Stepwise mutation of a minibinder against a copper A binding domain

The starting design was a helical minibinder of 94 residues that could not be placed on its target with any confidence. The target was a cytochrome oxidase subunit II copper A binding domain-containing protein from the FCB group, and the sequence used may represent one domain of it. Nothing was measured in the laboratory: all structures were predicted, and each effect was judged from the computed interface.

Target sequence: MRSHIRFLLWGLILLGANGCPPALPPGPLRIQITGEEYTWQFRYPGPDGELQTDDDLTKPGEELHLPLGIEVEIELTSRDYIYTFALPHLDLHQVAVPDLTFALAFTPQTSGVFAFVGDQMCGFEHESLNGRVVVESPAAFVDWLAGP

Starting binder sequence: GLYESLRRFLEEIAEGPGDPEEIEEAFERFIEDLKEEAEENGIDPESVEKFIRSFKMMLEALYQQNQNDPEIIKKIFRSLIRHAENFLEELVAQ

Here is the predicted structure of the unmutated complex.
Amino acid sequence: MRSHIRFLLWGLILLGANGCPPALPPGPLRIQITGEEYTWQFRYPGPDGELQTDDDLTKPGEELHLPLGIEVEIELTSRDYIYTFALPHLDLHQVAVPDLTFALAFTPQTSGVFAFVGDQMCGFEHESLNGRVVVESPAAFVDWLAGP
Amino acid sequence: GLYESLRRFLEEIAEGPGDPEEIEEAFERFIEDLKEEAEENGIDPESVEKFIRSFKMMLEALYQQNQNDPEIIKKIFRSLIRHAENFLEELVAQ
């Protein structure tokens, strides 16, 4: 009686379970930002490097973390109203529209803390649409992303 | 009224060829109509100017990403029609 399955299962378990920490995929890093009920939700790709899969990482919309020197592609949409999303330090802005996706693309060049500013159409101010952008080393970003 | 002026403008853009110059001309006419109707209804002029600036900023952002793609422009404007009541309710509530 031969048990070749033990070696194959052992090898697969070790490669799949222990040798595959979360890693930053080669760029661009795609981030989905969704507006809903005057808040943002940030959705990062998980270990498979693809958005809209079971391993996506969802973060609260108060702090947008970005890796220094890696191209970022933000995919912006909404579940309810039309919003605007802006990065004033980069002079960039985009709209979040239900059923559509619009893009912002850039490479963070300076580490630090900056602002993002959001608004619901027609000049309605909501503090919950504003927040911080944290640009940090790729290692610090990966550590942050792996956290709660 | 104001809702019908906005809806008429958005429908004209959604059904038109999507030529940027025609859209800009239609928008300038909409601005003129909006200002006249708002004055006739006693709406605060500062609120009207804020609405116009916000709306213009949104249009510019849409064109930045989707220049000369009539089908995307029409889709966006159909979505705006669905939200037209929200735009005008905020303006009138000022």

Each step mutated the running best, which at first was the starting design. In step 1, p.Ile76Tyr in binder helix 4 left computed binding about the same. The binder had no reliable pose with either the branched hydrocarbon or the larger aromatic side chain, and the mutation was not kept.

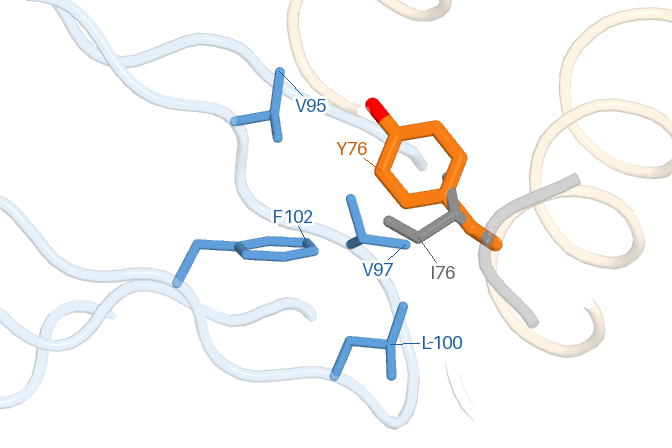
p.Ile76Tyr near target Val95, Val97, Leu100 and Phe102, with the old side chain in gray, the new one in orange and target residues in blue. Each close-up shows one of several predicted models, with close polar atoms joined by dashes; the description keeps to bonds found in a majority of the models.

Step 2 introduced p.Ala61Tyr/p.Phe87Gly, and the predicted effect was negative. Helix 3 gained a bulky ring, while helix 4 exchanged one for glycine, which tends to destabilize helices. Neither design was placed reliably, so contacts could not explain the decline. Both mutations were dropped.

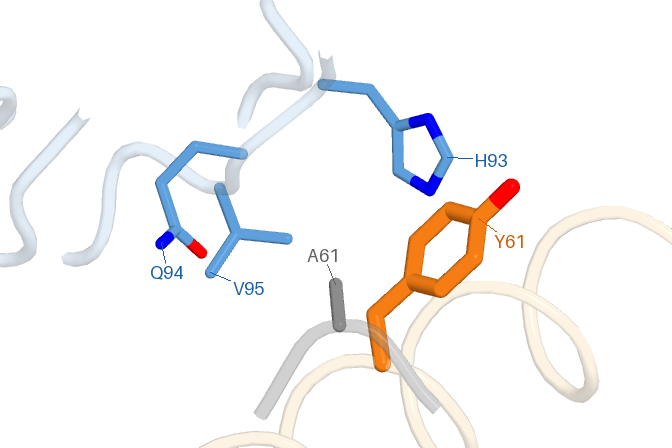
p.Ala61Tyr with target His93, Gln94 and Val95.

In step 3, p.Lys50Ile made no appreciable difference to predicted binding. Replacing a positive charge on helix 3 with a hydrophobic group left the pose unresolved, and the starting design remained the running best.

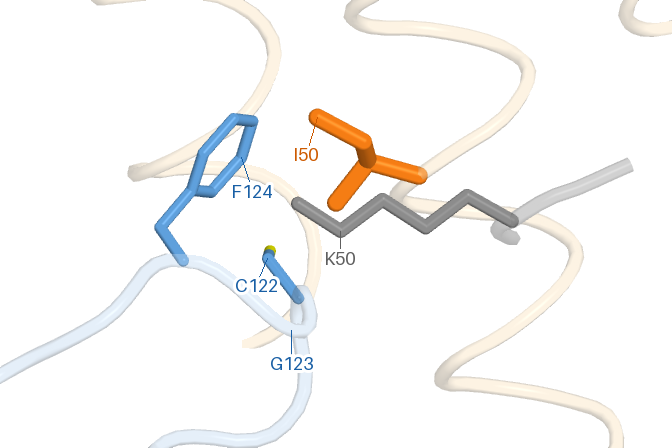
p.Lys50Ile with target Cys122, Gly123 and Phe124.

Step 4, p.Lys75Arg, had a neutral predicted effect. The exchange preserved a positive charge on helix 4 and produced no dependable pose, so lysine stayed.

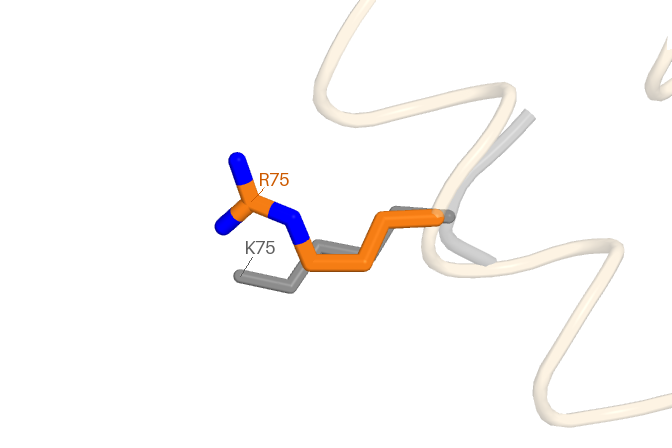
p.Lys75Arg, with the old binder laid onto the new pose and no target residue near enough to draw.

With p.Met58Ile/p.His83Gln in step 5, computed binding went up sharply, and a well-defined pose appeared. Binder Ile58, on helix 3, lay against target Val95 and Met121. Binder Gln83, on helix 4, rested on target Tyr81 and Ile82 and formed hydrogen bonds to the backbone of Ile82 and Met121. Isoleucine plausibly offered a more rigid fit to the hydrophobic patch than methionine, while the flexible glutamine amide could both donate and accept hydrogen bonds at exposed loop backbone. Their separate contributions were unknown, and both were carried forward in the new running best.

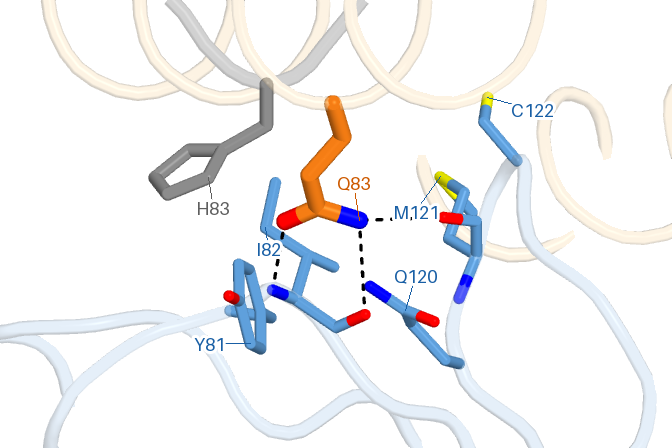
p.His83Gln with target Tyr81, Ile82, Gln120, Met121 and Cys122, the old binder laid onto the new pose.

Step 6 tested p.Phe51Tyr/p.Leu91Arg, and computed binding went down. Binder position 51, on helix 3, touched target Cys122 with either ring. On helix 4, Leu91 had packed against target Phe124, whereas arginine only grazed it. Losing that hydrophobic contact may have been costly, although the added hydroxyl at position 51 could also have contributed. Binder Met57 gained a contact with target Val95, but the pair was not kept.

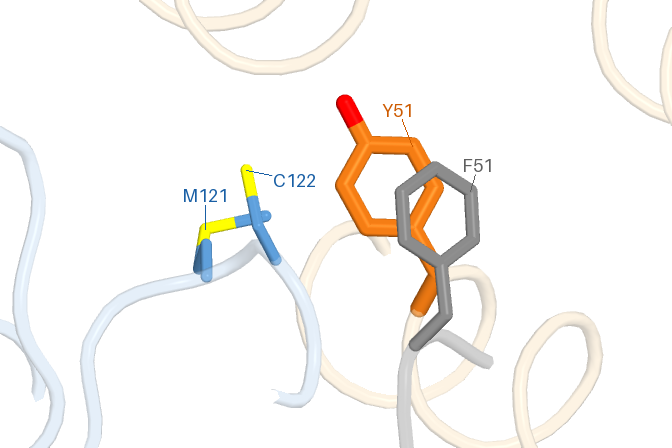
p.Phe51Tyr with target Met121 and Cys122.

For p.Ala61Phe, in step 7, the predicted effect was negative. Binder Ala61 had sat against target Phe102, and with phenylalanine in its place the pose became uncertain. Helix 3 probably approached the target too closely here to admit a ring, and alanine was retained.

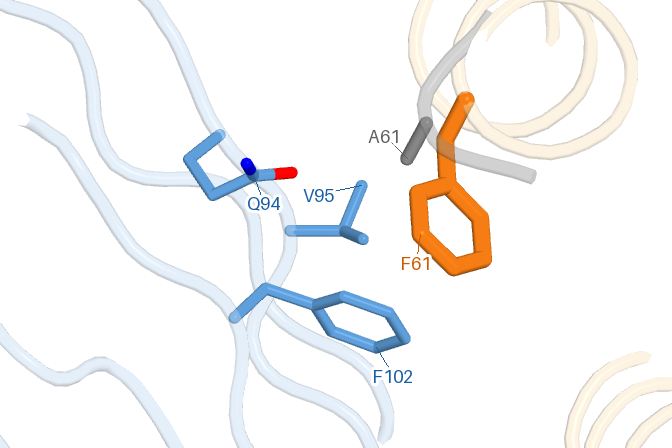
p.Ala61Phe with target Gln94, Val95 and Phe102.

Step 8, p.Phe55Val/p.Gln83Val, sent computed binding down steeply. Binder Phe55 on helix 3 had touched target Cys122, and Gln83 had bonded to the backbone of target Ile82 and Met121. Valine is shorter than either residue, cannot make side-chain hydrogen bonds and is less suited to helices. Any of these differences might explain why the variant lacked a settled pose, and it was discarded.

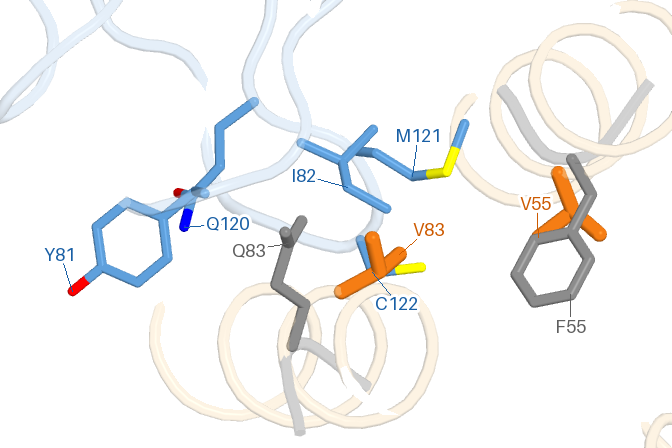
p.Phe55Val/p.Gln83Val with target Tyr81, Ile82, Gln120, Met121 and Cys122, the variant laid onto the earlier design's pose.

After p.Glu90Ala in step 9, computed binding was essentially unchanged. Both side chains touched target Phe124 from near the end of helix 4, suggesting that this contact did not need the carboxylate. The running best kept Glu90.

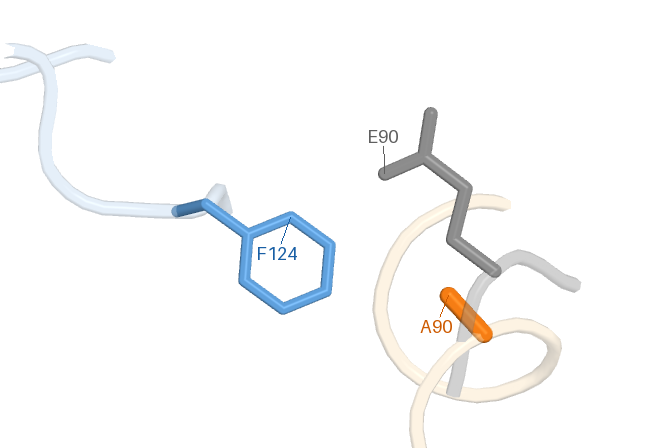
p.Glu90Ala with target Phe124.

In step 10, p.Glu60Phe had a strongly negative predicted effect. Binder Glu60 on helix 3 had formed a hydrogen bond with target His93, and the variant could no longer be positioned reliably. The loss of a polar partner for the histidine, the bulk of the ring, or both may have been responsible. Glutamate stayed.

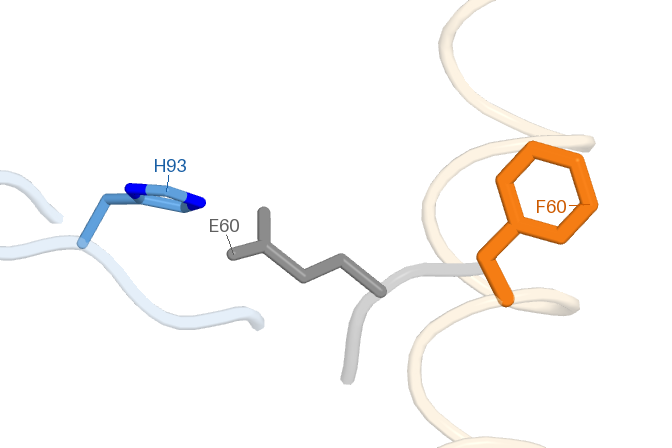
p.Glu60Phe with target His93.

Step 11 combined p.Phe51Tyr/p.Ala61Gly, and computed binding fell a long way. Binder Phe51 and Ala61 had contacted target Cys122 and Phe102, respectively, but the variant had no dependable placement and was dropped. Glycine removed the methyl group facing Phe102 and may have loosened helix 3. Tyr51 had been compatible with a defined pose in step 6, which cast suspicion on the glycine without isolating its effect.

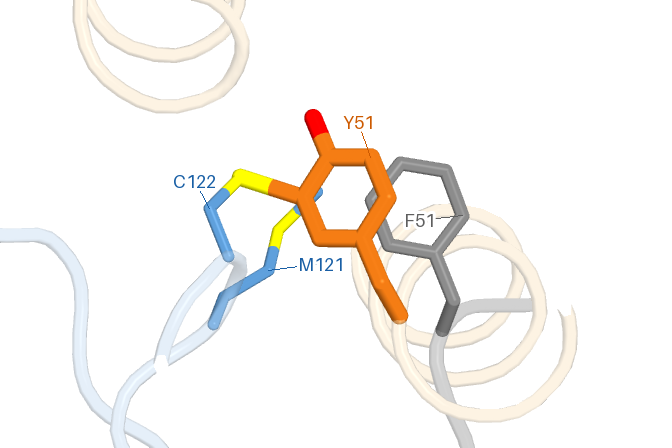
p.Phe51Tyr with target Met121 and Cys122.

In step 12, p.Phe55Leu/p.Gln83Ala lowered computed binding, and the pose again became uncertain. Alanine could not reproduce the glutamine's hydrogen bonds to the backbone of target Ile82 and Met121, and leucine offered less reach toward target Cys122 than phenylalanine. Either change could have mattered, and neither was kept.

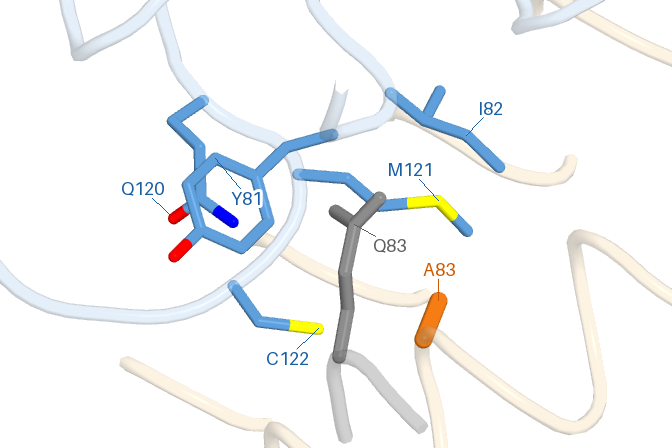
p.Gln83Ala with target Tyr81, Ile82, Gln120, Met121 and Cys122.

Step 13 made p.Phe55Leu/p.Phe87Leu, with a negative predicted effect. Binder Leu55 had no consistent target contact, whereas Leu87 still met target Cys122, Gly123 and Phe124, as Phe87 had. The smaller side chains may have covered this loop less fully, and both phenylalanines were retained. Because a pose survived here with Leu55, its loss in step 12 probably involved the removal of Gln83.

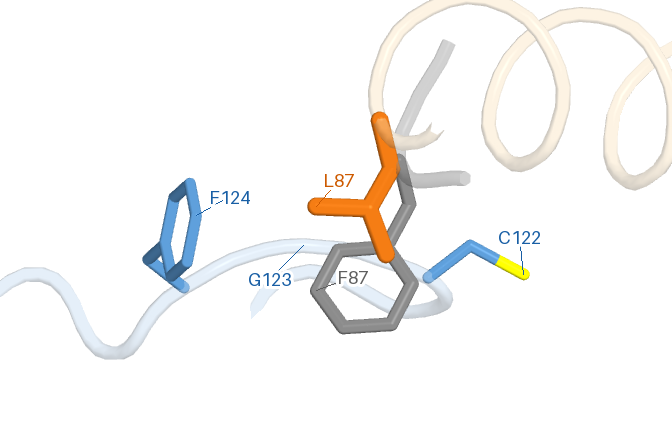
p.Phe87Leu with target Cys122, Gly123 and Phe124.

With p.Gln65Leu/p.Ser79Ile in step 14, predicted binding stayed about level. Binder position 65 on helix 3 remained against target Phe102, while position 79 on helix 4 kept its contact with target Ile82 and added Pro98. Binder Gln64 also gained a hydrogen bond to target Gln94. The extra contacts brought no evident benefit, and the mutations were not carried forward.

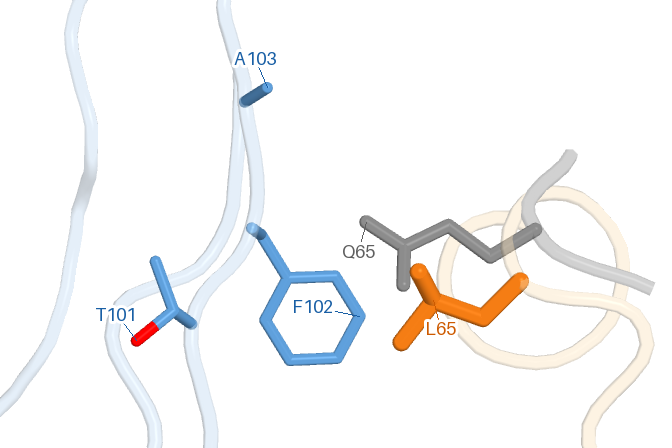
p.Gln65Leu with target Thr101, Phe102 and Ala103.

Step 15 introduced p.Lys50Tyr, and the predicted effect was strongly positive. Binder Lys50 had formed a salt bridge with target Asp119. Tyrosine instead lay against target Cys122 and Gly123 and made hydrogen bonds to the backbone of Gln120, Cys122 and Gly123. Elsewhere, binder Met57 and Leu62 gained contacts with target Val95 and Phe102, respectively, while binder Ile72 lost its contact with target Leu100.

A ring tipped with a hydroxyl probably suited this loop by supplying both packing and hydrogen bonding. The isoleucine of step 3 lacked such a group, although it was tested in a design without a defined pose and was not a direct comparison. The Tyr50 variant became the running best.

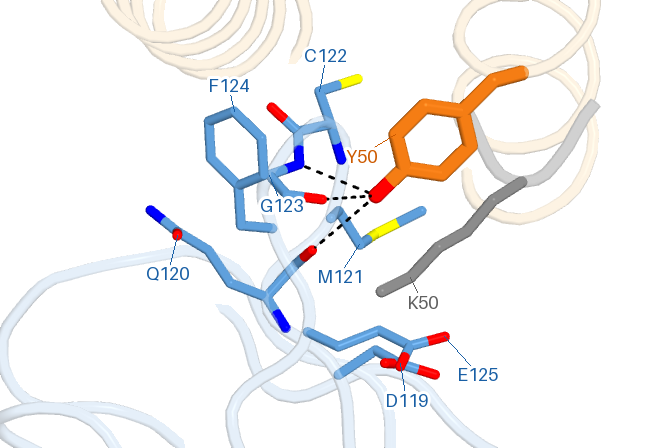
p.Lys50Tyr with the target segment from Asp119 to Glu125.

In step 16, p.Arg7Phe/p.Ser54Asp raised computed binding. Binder Ser54 on helix 3 had only brushed target Met121 and Cys122, whereas aspartate packed against both and formed a hydrogen bond to the Cys122 backbone. Binder Phe55 gained contact with Cys122, while binder Leu62 and Ile76 lost theirs with target Phe102 and Leu100, respectively. Position 7 on helix 1 had no consistent target contact before or after. Aspartate, which reaches farther than serine and readily accepts a bond from a backbone amide, was thus the likelier cause, but it was not tested alone. Both mutations were carried forward.

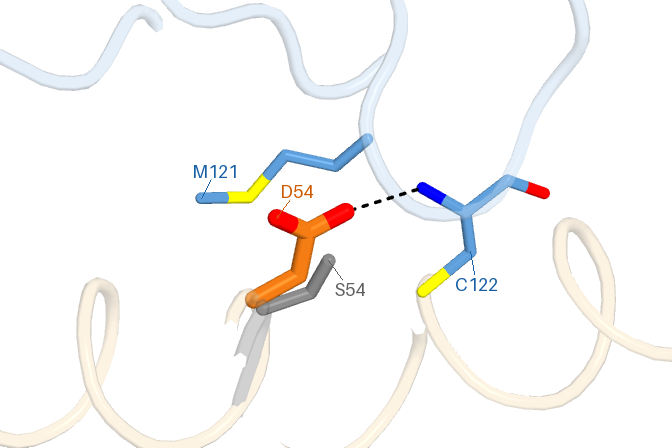
p.Ser54Asp with target Met121 and Cys122.

Step 17, p.Ala61Asn/p.Ala84Gly, produced a large fall in computed binding. Binder Asn61 still touched target Phe102 and formed a hydrogen bond to Gln94, but lacked alanine's contact with Val95. On helix 4, Gly84 scarcely reached target Cys122, against which Ala84 had packed. Binder Tyr50 also lost its packing against target Cys122 and Gly123, and binder Phe55 lost contact with Cys122. The alanines may have supported a close fit that a new hydrogen bond could not replace, and both were retained.

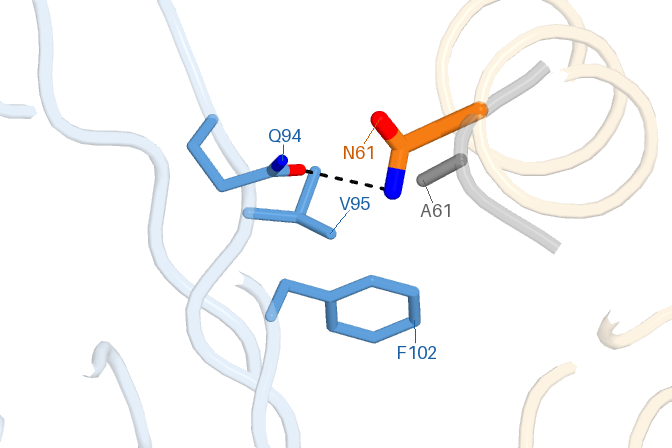
p.Ala61Asn with target Gln94, Val95 and Phe102.

For p.Phe51Ile/p.Leu80Phe, in step 18, the predicted effect was negative. Binder position 51 still touched target Cys122, while position 80 on helix 4 shifted from target Ile82 and Met121 to Met121 and Cys122. Binder Gln64 gained a hydrogen bond to target Gln94, and binder Ile72 and Ile76 reached target Leu100. However, binder Tyr50 lost its packing against target Cys122 and Gly123 and its bond to the Gly123 backbone. This suggested that the fit around Tyr50 mattered more than the added contacts, and the pair was dropped.

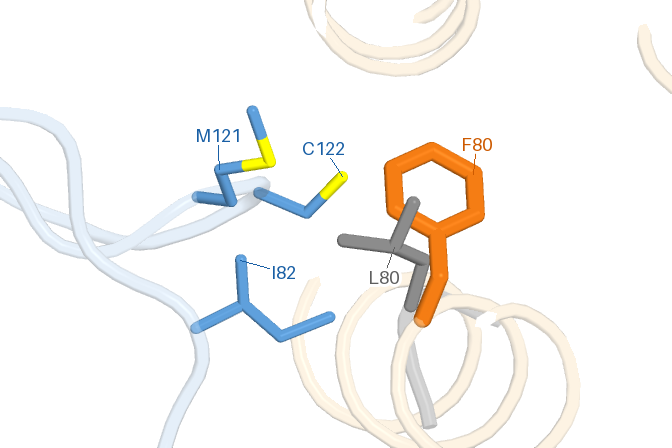
p.Leu80Phe with target Ile82, Met121 and Cys122.

The best design overall came from step 16 and carried p.Arg7Phe/p.Lys50Tyr/p.Ser54Asp/p.Met58Ile/p.His83Gln. Its computed binding was far above that of the starting design, and its interface was predicted with confidence.

Final binder sequence: GLYESLFRFLEEIAEGPGDPEEIEEAFERFIEDLKEEAEENGIDPESVEYFIRDFKMILEALYQQNQNDPEIIKKIFRSLIRQAENFLEELVAQ

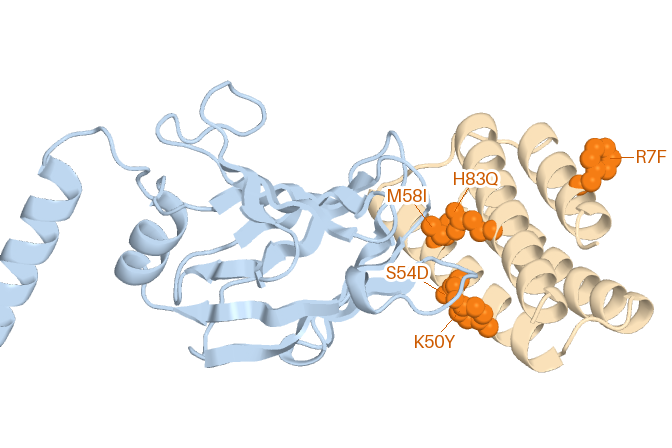
The whole final complex, with the target in pale blue, the binder in pale orange and side chains that differ from the start as orange spheres.

Overall, the predictions favored a binder whose helices 3 and 4 fitted closely around the target loop from Gln120 to Phe124. They favored polar groups able to reach target backbone: tyrosine at binder position 50 for Gln120 and Gly123, aspartate at 54 for Cys122, and glutamine at 83 for Ile82 and Met121. Of these, only the tyrosine's benefit was isolated. Hydrophobic packing surrounded the bonds, with binder Phe51, Phe55, Ala84 and Phe87 against target Cys122, and binder Phe87 and Leu91 against target Phe124. Binder Met57 and Ile58 covered target Val95 and Met121, and binder Leu80 spanned target Ile82 and Met121. Along the target strands, the predictions preferred a small alanine at binder position 61 and glutamate over phenylalanine at 60, although the bond from Glu60 to target His93 was not among the final contacts.

The predictions disfavored phenylalanine at binder position 60 or 61. On the weaker evidence of paired mutations, they also disfavored glycine in the contacting helices, replacement of Gln83 or the phenylalanines around target Cys122, a larger residue at 80 and a charge at 91. The changes tried at 65, 79 and 90 were tolerated without improving predicted binding, and added contacts elsewhere did not appear to make up for a looser fit at the Cys122 loop.